# Nanobody substitutions against an RCK N-terminal domain-containing protein

The target is an RCK N-terminal domain-containing protein from Paenibacillaceae: MDQDPQTTLVSPATPAGERFLIQLQHLRMPCAAIVNSSRERKRLESLGIRQIMQIDTAEKDRNPIPDCRVGNVYLFESSLALCCRYVQICRDWTGRRLFVVTQGRSSRGVYQALGADHVIHTNGRDVFYLIQEEAGRELDTMKKEPFS

The starting nanobody, numbered sequentially like the target: EVQLVESGGGVVQPGGSLRLSCAASGFTISSHAMYWYRQAAGIERELIASISPNGYTKYVDSVKGRFTISRDNSENTMYLQMNSLRAEDTGLYYCAKLKRYLGVLSVSLGGDDEVWGQGTLVTVSS

Co-folded model of the target and the binder:
């Protein structure tokens, strides 16, 4: 009851991010993409992505709000500046976990200071294991539900 | 049929309070981001408050601390509590649900499209 359906939010700015989002859809997990351009939106539409939120990351006075109930957030870094902006925007949208997936080695402290819970360094490889780890966490939560 | 209907506008003295209501039909209000806008004479319609499905709220600086957005999911209704009203708060107040972008295989339940109410007039005069 208190575990209402939540949408996994992904900024799929890299090929690994696109594959991550496609995998979530294949597993039929509630998910949505965040994009900041019509070009990226149209690309994701052509890949069969069902839910896409296009937001304006440049506006200082208009911080966007989510148009869905947000669970975990996975931000795939295409640039430091944009990914930092996504952390700032998304941090308050959810009480769940916010991940940054980066190919760099030098930005962990910056992302953590902005509120990222985890910074995953990769060489562009897939991080599908994060989906499996979250599934295990969901099962442990169900085992701890004492009431019915 | 997707609709939004505002009510609660009226005439009030500076420092007074009003509560606006936005009744929704044809969709579940708690599943969408919902917005309050206002339009004063000679000015473009401006966003003043918003609420997300998680209950995350945002306000423009000019109304922070004076206005509170909320919703009652059992009544499918959103509210705007306006306290400490000022002359510059005078205007038409609209509630809105904005367009959601859906992918190729998504099914629309009438929640994709932008929907606006007709507006309710708030006049703050001494």
């Amino acid at each position: 009851m208190d575990q209402d359906p939540q949408t996994t939010l992904v900024s799929p700015a890299t090929p690994a991010g696109e594959r991550f989002l496609i995998q979530l859809q294949h597993l039929r997990m509630p998910c949505a993409a965040i994009v900041n351009s019509s070009r990226e939106r149209k690309r994701l539409e052509s890949l069969g992505i069902r839910q896409i939120m296009q937001i304006d990351t440049a506006e200082k006075d208009r911080n966007p709000i989510p148009d869905c109930r947000v669970g975990n957030v996975y931000l795939f870094e295409s640039s430091l500046a944009l990914c930092c902006r996504y952390v700032q925007i998304c941090r308050d949208w959810t009480g769940r976990r916010l991940f940054v997936v980066t190919q760099g080695r030098s930005s962990r402290g910056v992302y953590q200071a902005l509120g990222a819970d985890h910074v995953i360094h990769t060489n562009g490889r897939d991080v599908f294991y994060l989906i499996q780890e979250e599934a295990g966490r969901e099962l442990d939560t169900m085992k701890k539900e004492p009431f019915s | 049929e997707v609709q939004l209907v505002e009510s609660g506008g009226g005439v009030v003295q500076p420092g007074g309070s009003l509560r606006l209501s936005c009744a929704a039909s044809g969709f579940t209000i708690s599943s969408h981001a919902m917005y309050w806008y206002r339009q004063a004479a000679g000015i473009e319609r401006e966003l003043i408050a918003s609420i997300s499905p998680n209950g995350y709220t945002k306000y423009v600086d000019s109304v922070k601390g004076r206005f509170t957005i909320s919703r009652d999911n059992s009544e499918n209704t959103m509210y705007l509590q306006m306290n400490s009203l000022r002359a510059e708060d005078t205007g038409l107040y609209y509630c809105a649900k904005l367009k959601r972008y859906l992918g190729v295989l998504s099914v629309s339940l009438g929640g994709d499209d932008e929907v606006w109410g007709q507006g309710t007039l708030v006049t703050v005069s001494s």

All structures and binding effects here come from computation, not measurement.

1. Threonine in place of Ser30 and valine in place of Ala33, both in the binder's CDR1, are predicted to destabilize the complex greatly. Ser30 only grazes target Arg69, whereas Ala33 lies against target Ile65 and Asp67 and forms a backbone hydrogen bond to the latter. The design has no reliable pose. Branched valine may crowd a snug site, though its effect cannot be separated from threonine's.

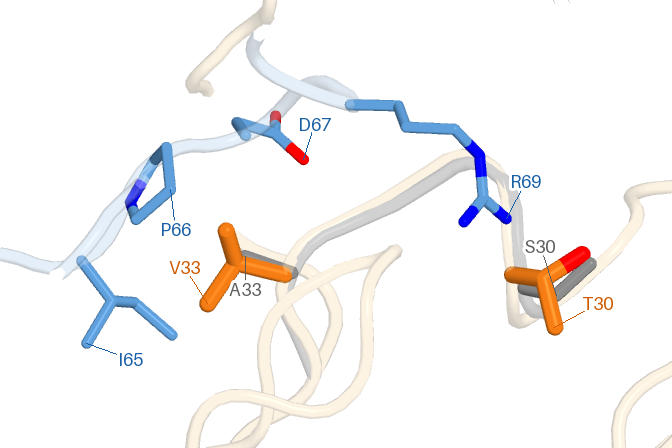
Valine at 33 and threonine at 30 are laid onto the earlier pose near target Ile65, Asp67 and Arg69, with old side chains gray, new ones orange and target residues blue. Dashes in these pictures mark polar contacts in a single prediction; the text counts only contacts that most of the models share.

2. With lysine in place of Tyr35 and phenylalanine in place of Asn54, predicted binding is sharply reduced from that of the starting design. Tyr35 covers target Ile65, while Asn54 in CDR2 hydrogen-bonds to the backbone of target Val70 and Trp93. No dependable pose emerges, but lysine would bring charge to a nonpolar contact, and a phenyl ring cannot supply the amide's hydrogen bonds.

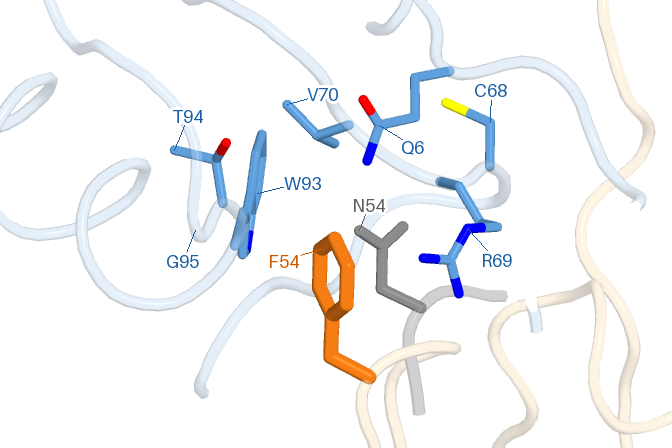
Phenylalanine in place of Asn54 is shown with target Arg69, Val70 and Trp93.

3. Proline in place of Gly111 and leucine in place of Glu114, both in CDR3, are predicted to boost binding. Neither position contacts the target steadily, before or after. Elsewhere, binder Lys58 and Leu98 gain contacts with target Asp61 and Asp67, respectively, and binder Arg71 no longer sits near the like charge of target Arg69, although binder Arg100 loses a hydrogen bond. The benefit is presumably indirect, perhaps through a stiffer loop. This design becomes the incumbent, on which further substitutions are made.

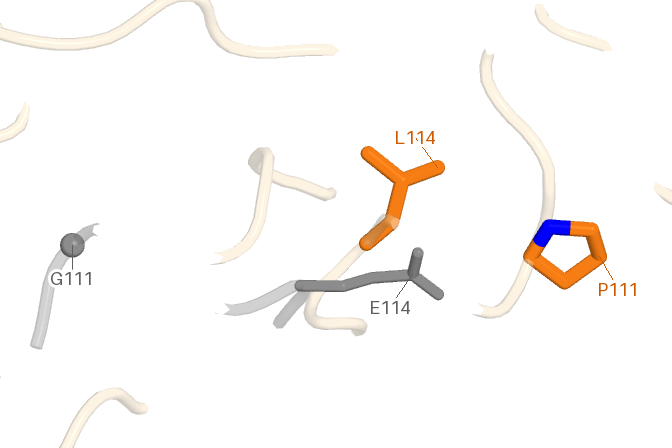
Proline at 111 and leucine at 114 are shown with the old binder laid onto the new pose and no target residue near enough to draw.

4. Phenylalanine in place of Tyr56 and histidine in place of Leu98 are predicted to stabilize the complex. Both keep their target partners: Ile65, Asp92 and Trp93 for position 56, and Asp67 for position 98. The pose shifts, however, and binder Leu105 and Val107 pair backbone to backbone with target Arg50 and Ile52, while binder Tyr35 hydrogen-bonds to the backbone of target Ile65. These gains plausibly outweigh two hydrogen bonds lost by binder Lys58. Neither substitution can be credited alone, and both pass into the new incumbent.

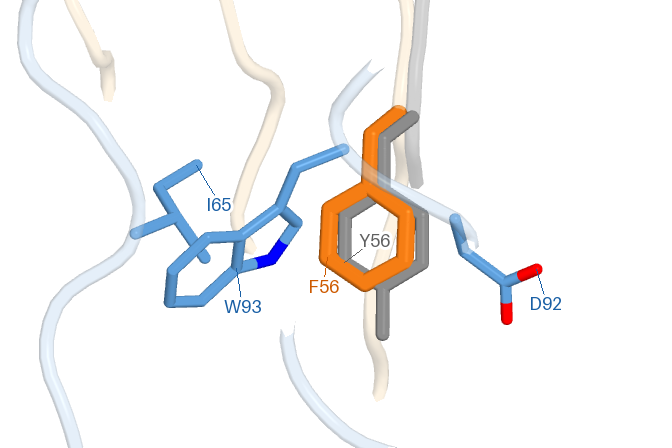
Phenylalanine in place of Tyr56 is shown with target Ile65, Asp92 and Trp93.

5. Leucine in place of Asn54 and tyrosine in place of Leu105 are predicted to be very harmful. Leu54 still touches target Arg69 but cannot hydrogen-bond to the backbone of Val70. Tyr105 retains target Gln51 while losing Asp67 and the backbone pairing with Arg50 and Ile52. The loss of hydrogen bonds from two loops at once is a likely cause.

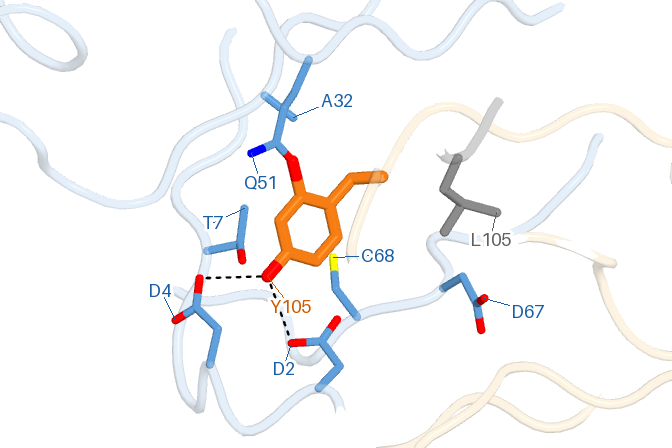
Tyrosine in place of Leu105 is shown near target Gln51 and Asp67, with the old binder laid onto the new pose.

6. Glycine in place of Pro53 and tyrosine in place of Phe56 are predicted to diminish binding greatly. In the incumbent, Pro53 rests against target Cys68 and Arg69, but this design cannot be placed with confidence. Since earlier designs accommodate Tyr56, suspicion falls more on glycine, which removes the ring's contact surface and may loosen CDR2.

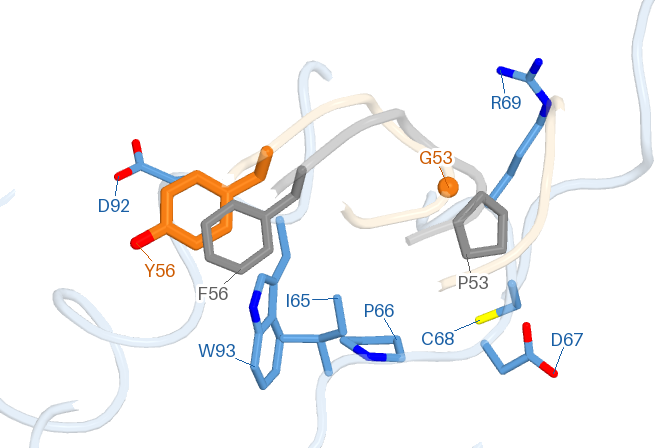
Glycine at 53 and tyrosine at 56 are shown with target Ile65, Cys68, Arg69 and Trp93.

7. With glutamate in place of Leu105 and phenylalanine in place of Leu109, predicted binding is much reduced. Glu105 loses the backbone pairing and only brushes target Arg50 and Gln51, forming no salt bridge with the arginine. Phe109 keeps target Pro64 and trades Asn63 for Met53. The pose shifts and binder Ala33 and Tyr35 leave target Ile65, suggesting that the disturbance spreads well beyond CDR3.

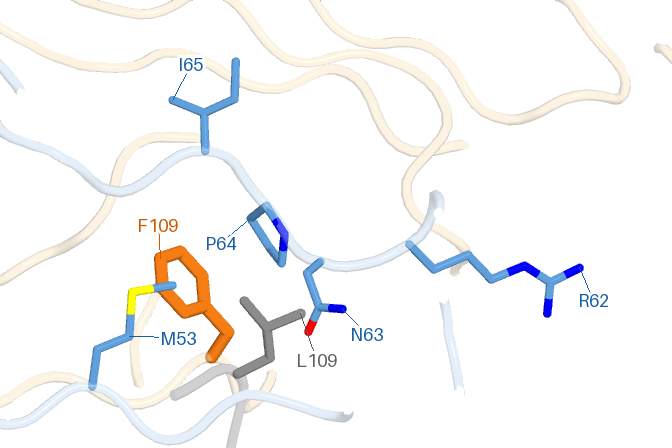
Phenylalanine in place of Leu109 is shown with target Met53, Asn63 and Pro64.

8. Aspartate in place of Ser31 and arginine in place of His32 are predicted to be harmful. Asp31 turns a marginal contact into a salt bridge with target Arg69, and Arg32 replaces a hydrogen bond to target Asp67 with another salt bridge. Yet the binder moves, and its Tyr35 and Leu105 lose hydrogen bonds to the backbone of target Ile65 and Arg50. The charge pairs apparently fail to repay that loss.

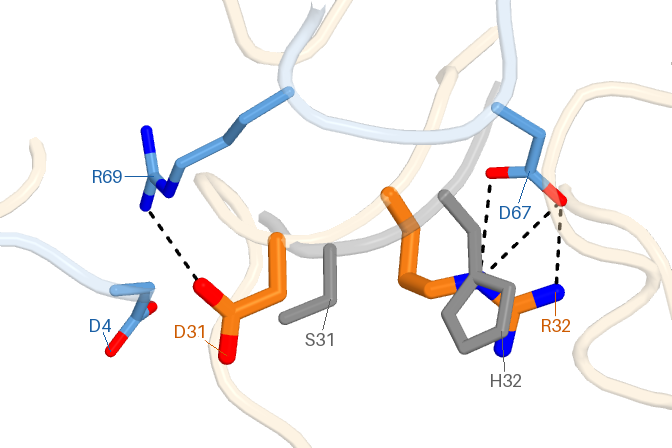
Aspartate at 31 and arginine at 32 are shown with target Asp4, Asp67 and Arg69.

9. Serine in place of Tyr35 and isoleucine in place of Leu109 are predicted to destabilize the complex severely. Tyr35 offers target Ile65 both packing and a hydrogen bond, and Leu109 lies on target Asn63 and Pro64. Without a trustworthy new pose the cause is uncertain, but serine is probably too short for either of tyrosine's roles.

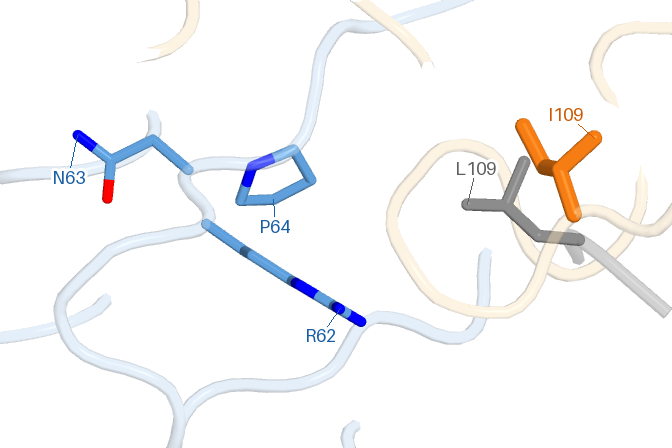
Isoleucine in place of Leu109 is shown with target Arg62, Asn63 and Pro64.

10. Serine in place of both His32 and Gly103 is predicted to diminish binding markedly. Ser32 loses histidine's hydrogen bond to target Asp67, while Ser103, much like glycine, merely skims the target around Arg50. The altered pose also costs binder Tyr35 and Leu105 their hydrogen bonds to the target backbone, which may explain why the penalty is so large.

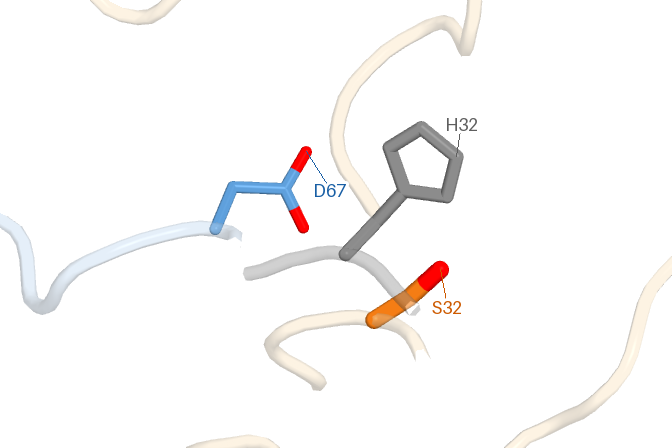
Serine in place of His32 is shown with target Asp67.

11. Tyrosine in place of Phe56, now with phenylalanine in place of Leu114, is predicted to be very harmful. The ring at 56 leaves target Ile65, Asp92 and Trp93 for Thr94 and Gly95, hydrogen-bonding to the glycine backbone. Phe114 gains only a glancing contact with target Pro64, and binder Leu105 loses its bond to target Arg50. Tyr56 occupies the original site in earlier designs, so its hydroxyl alone is unlikely to explain the result.

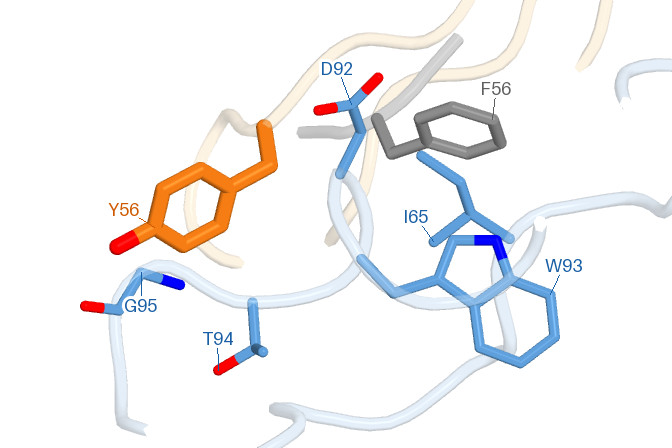
Tyrosine in place of Phe56 is shown with target Ile65, Trp93, Thr94 and Gly95.

12. With threonine in place of Ile51 and glutamate in place of Ser52, predicted binding is greatly reduced. Ile51 scarcely reaches target Ile65, whereas Ser52 sits directly against it. No convincing pose results. Glutamate may be too large and charged for this nonpolar contact, and threonine may weaken the binder's own packing beneath CDR2.

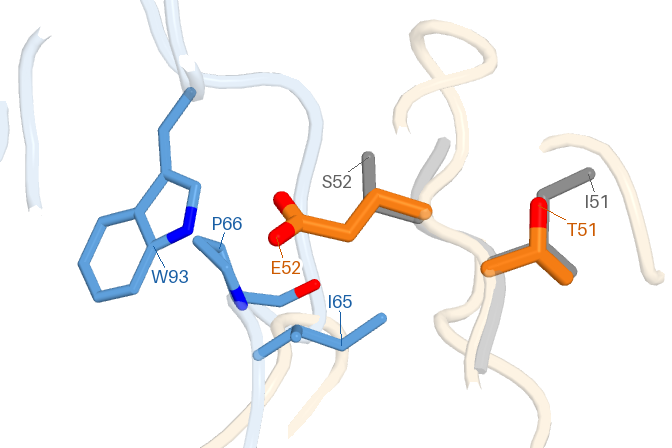
Threonine at 51 and glutamate at 52 are laid onto the earlier pose near target Ile65, Pro66 and Trp93.

13. Tyrosine in place of Ala33 and lysine in place of Arg100 are predicted to destabilize the complex strongly. Arg100 hardly meets target Asp67 in the incumbent, and lysine preserves its charge. Although the design has no reliable pose, the likelier problem is a large ring where Ala33 fits against target Ile65 and Asp67.

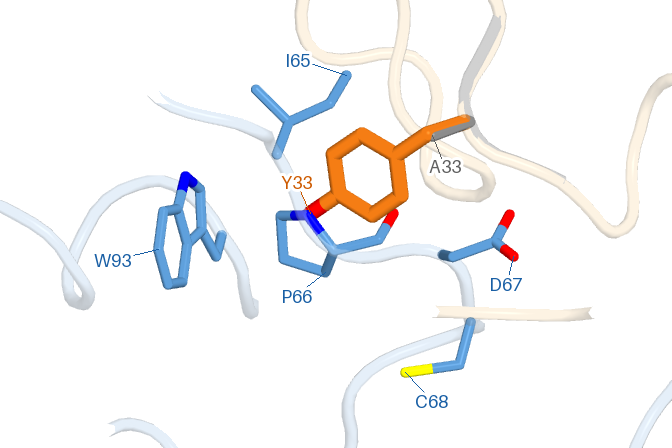
Tyrosine in place of Ala33 is laid onto the earlier pose near target Ile65, Pro66 and Asp67.

14. Glycine in place of Ser50 and tryptophan in place of Phe56 are predicted to diminish binding steeply. Gly50 keeps little of serine's contact with target Ile65, and Trp56 retains target Asp92 and Trp93 but loses Ile65. Binder Ser52 also leaves that isoleucine as the pose shifts, so the cost probably comes from uncovering it.

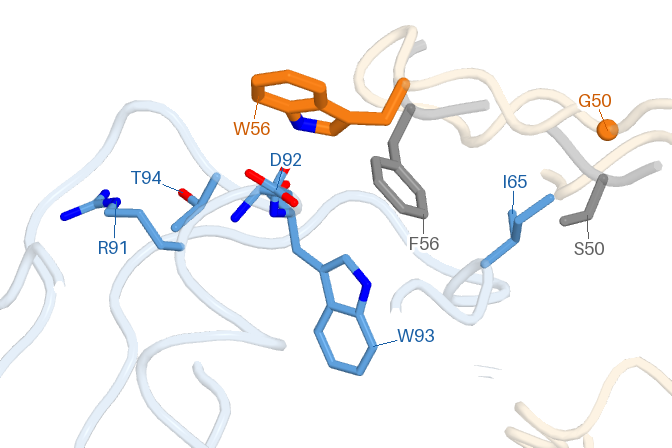
Glycine at 50 and tryptophan at 56 are shown with target Ile65, Asp92 and Trp93.

15. Tyrosine in place of Ala33, this time with methionine in place of Tyr35, is predicted to be highly harmful. Both original residues touch target Ile65, and methionine cannot reproduce Tyr35's hydrogen bond. As with the other designs that enlarge position 33, no credible pose is found. This suggests a size limit, though no design tests it in isolation.

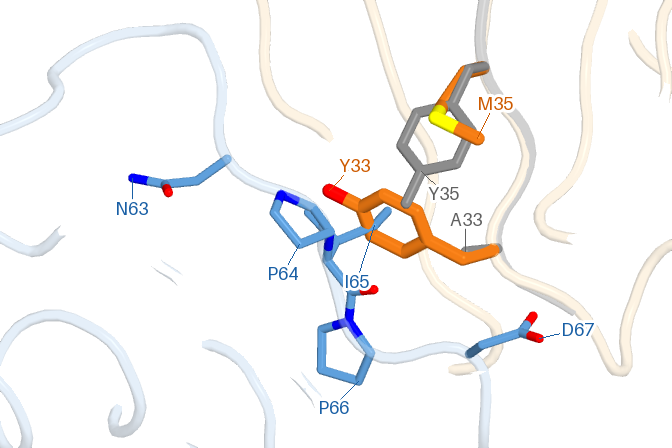
Tyrosine at 33 and methionine at 35 are laid onto the earlier pose near target Pro64, Ile65 and Asp67.

16. With glutamine in place of Gly103 and aspartate in place of Val107, predicted binding is reduced by a wide margin. Position 103 remains peripheral. Val107 pairs with the backbone of target Ile52 and Gln54 and lies against Met53 and Pro64. Asp107 gives these up for a salt bridge to target Arg62, close to the like charge of Glu59. Binder Ala33 and Tyr35 also slip off target Ile65, so the valine may help hold the whole pose.

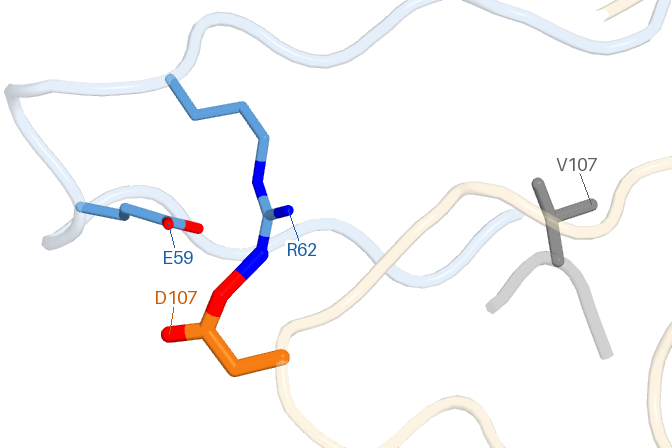
Aspartate in place of Val107 is shown near target Glu59 and Arg62, with the old binder laid onto the new pose.

The best overall is design 4, which carries Phe56, His98, Pro111 and Leu114. Its predicted binding is greatly improved over the start, and its interface is modelled with moderate confidence.

Its sequence: EVQLVESGGGVVQPGGSLRLSCAASGFTISSHAMYWYRQAAGIERELIASISPNGFTKYVDSVKGRFTISRDNSENTMYLQMNSLRAEDTGLYYCAKHKRYLGVLSVSLGPDDLVWGQGTLVTVSS

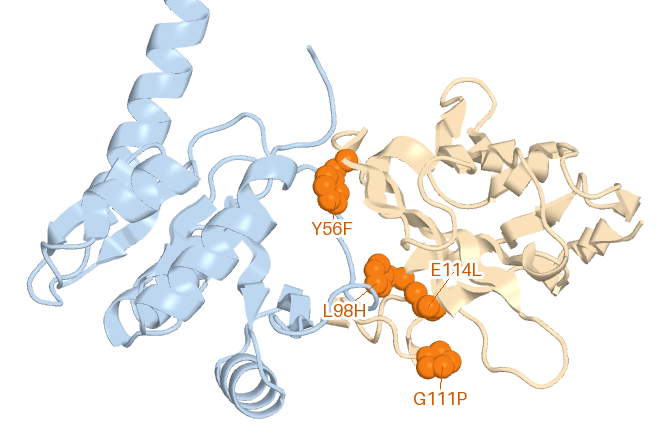
The whole final complex is shown with the target pale blue, the binder pale orange and side chains that differ from the start as orange spheres.

The predictions favor a binder that encloses Ile65 on the target's loop, using small side chains at binder positions 33, 50 and 52 and aromatic rings at 35 and 56. Binder Tyr35 adds a hydrogen bond to that loop's backbone, and Phe56 extends to the target helix at Asp92 and Trp93. Alongside, binder His32 and His98 meet target Asp67, Pro53 rests on target Cys68 and Arg69, and the Asn54 amide bonds to the backbone of target Val70.

In CDR3 they favor aliphatic Leu105 and Val107, whose backbones pair with the target from Arg50 to Gln54, and Leu109 against target Pro64. Binder Pro111 and Leu114 appear to help indirectly as a pair.

Because substitutions always come in twos here, preferences at single positions remain inferences. The predictions disfavor bulk at binder position 33, charge at 35, 52, 105 or 107, loss of the amide at 54, and salt bridges gained at the expense of hydrogen bonds to the target backbone.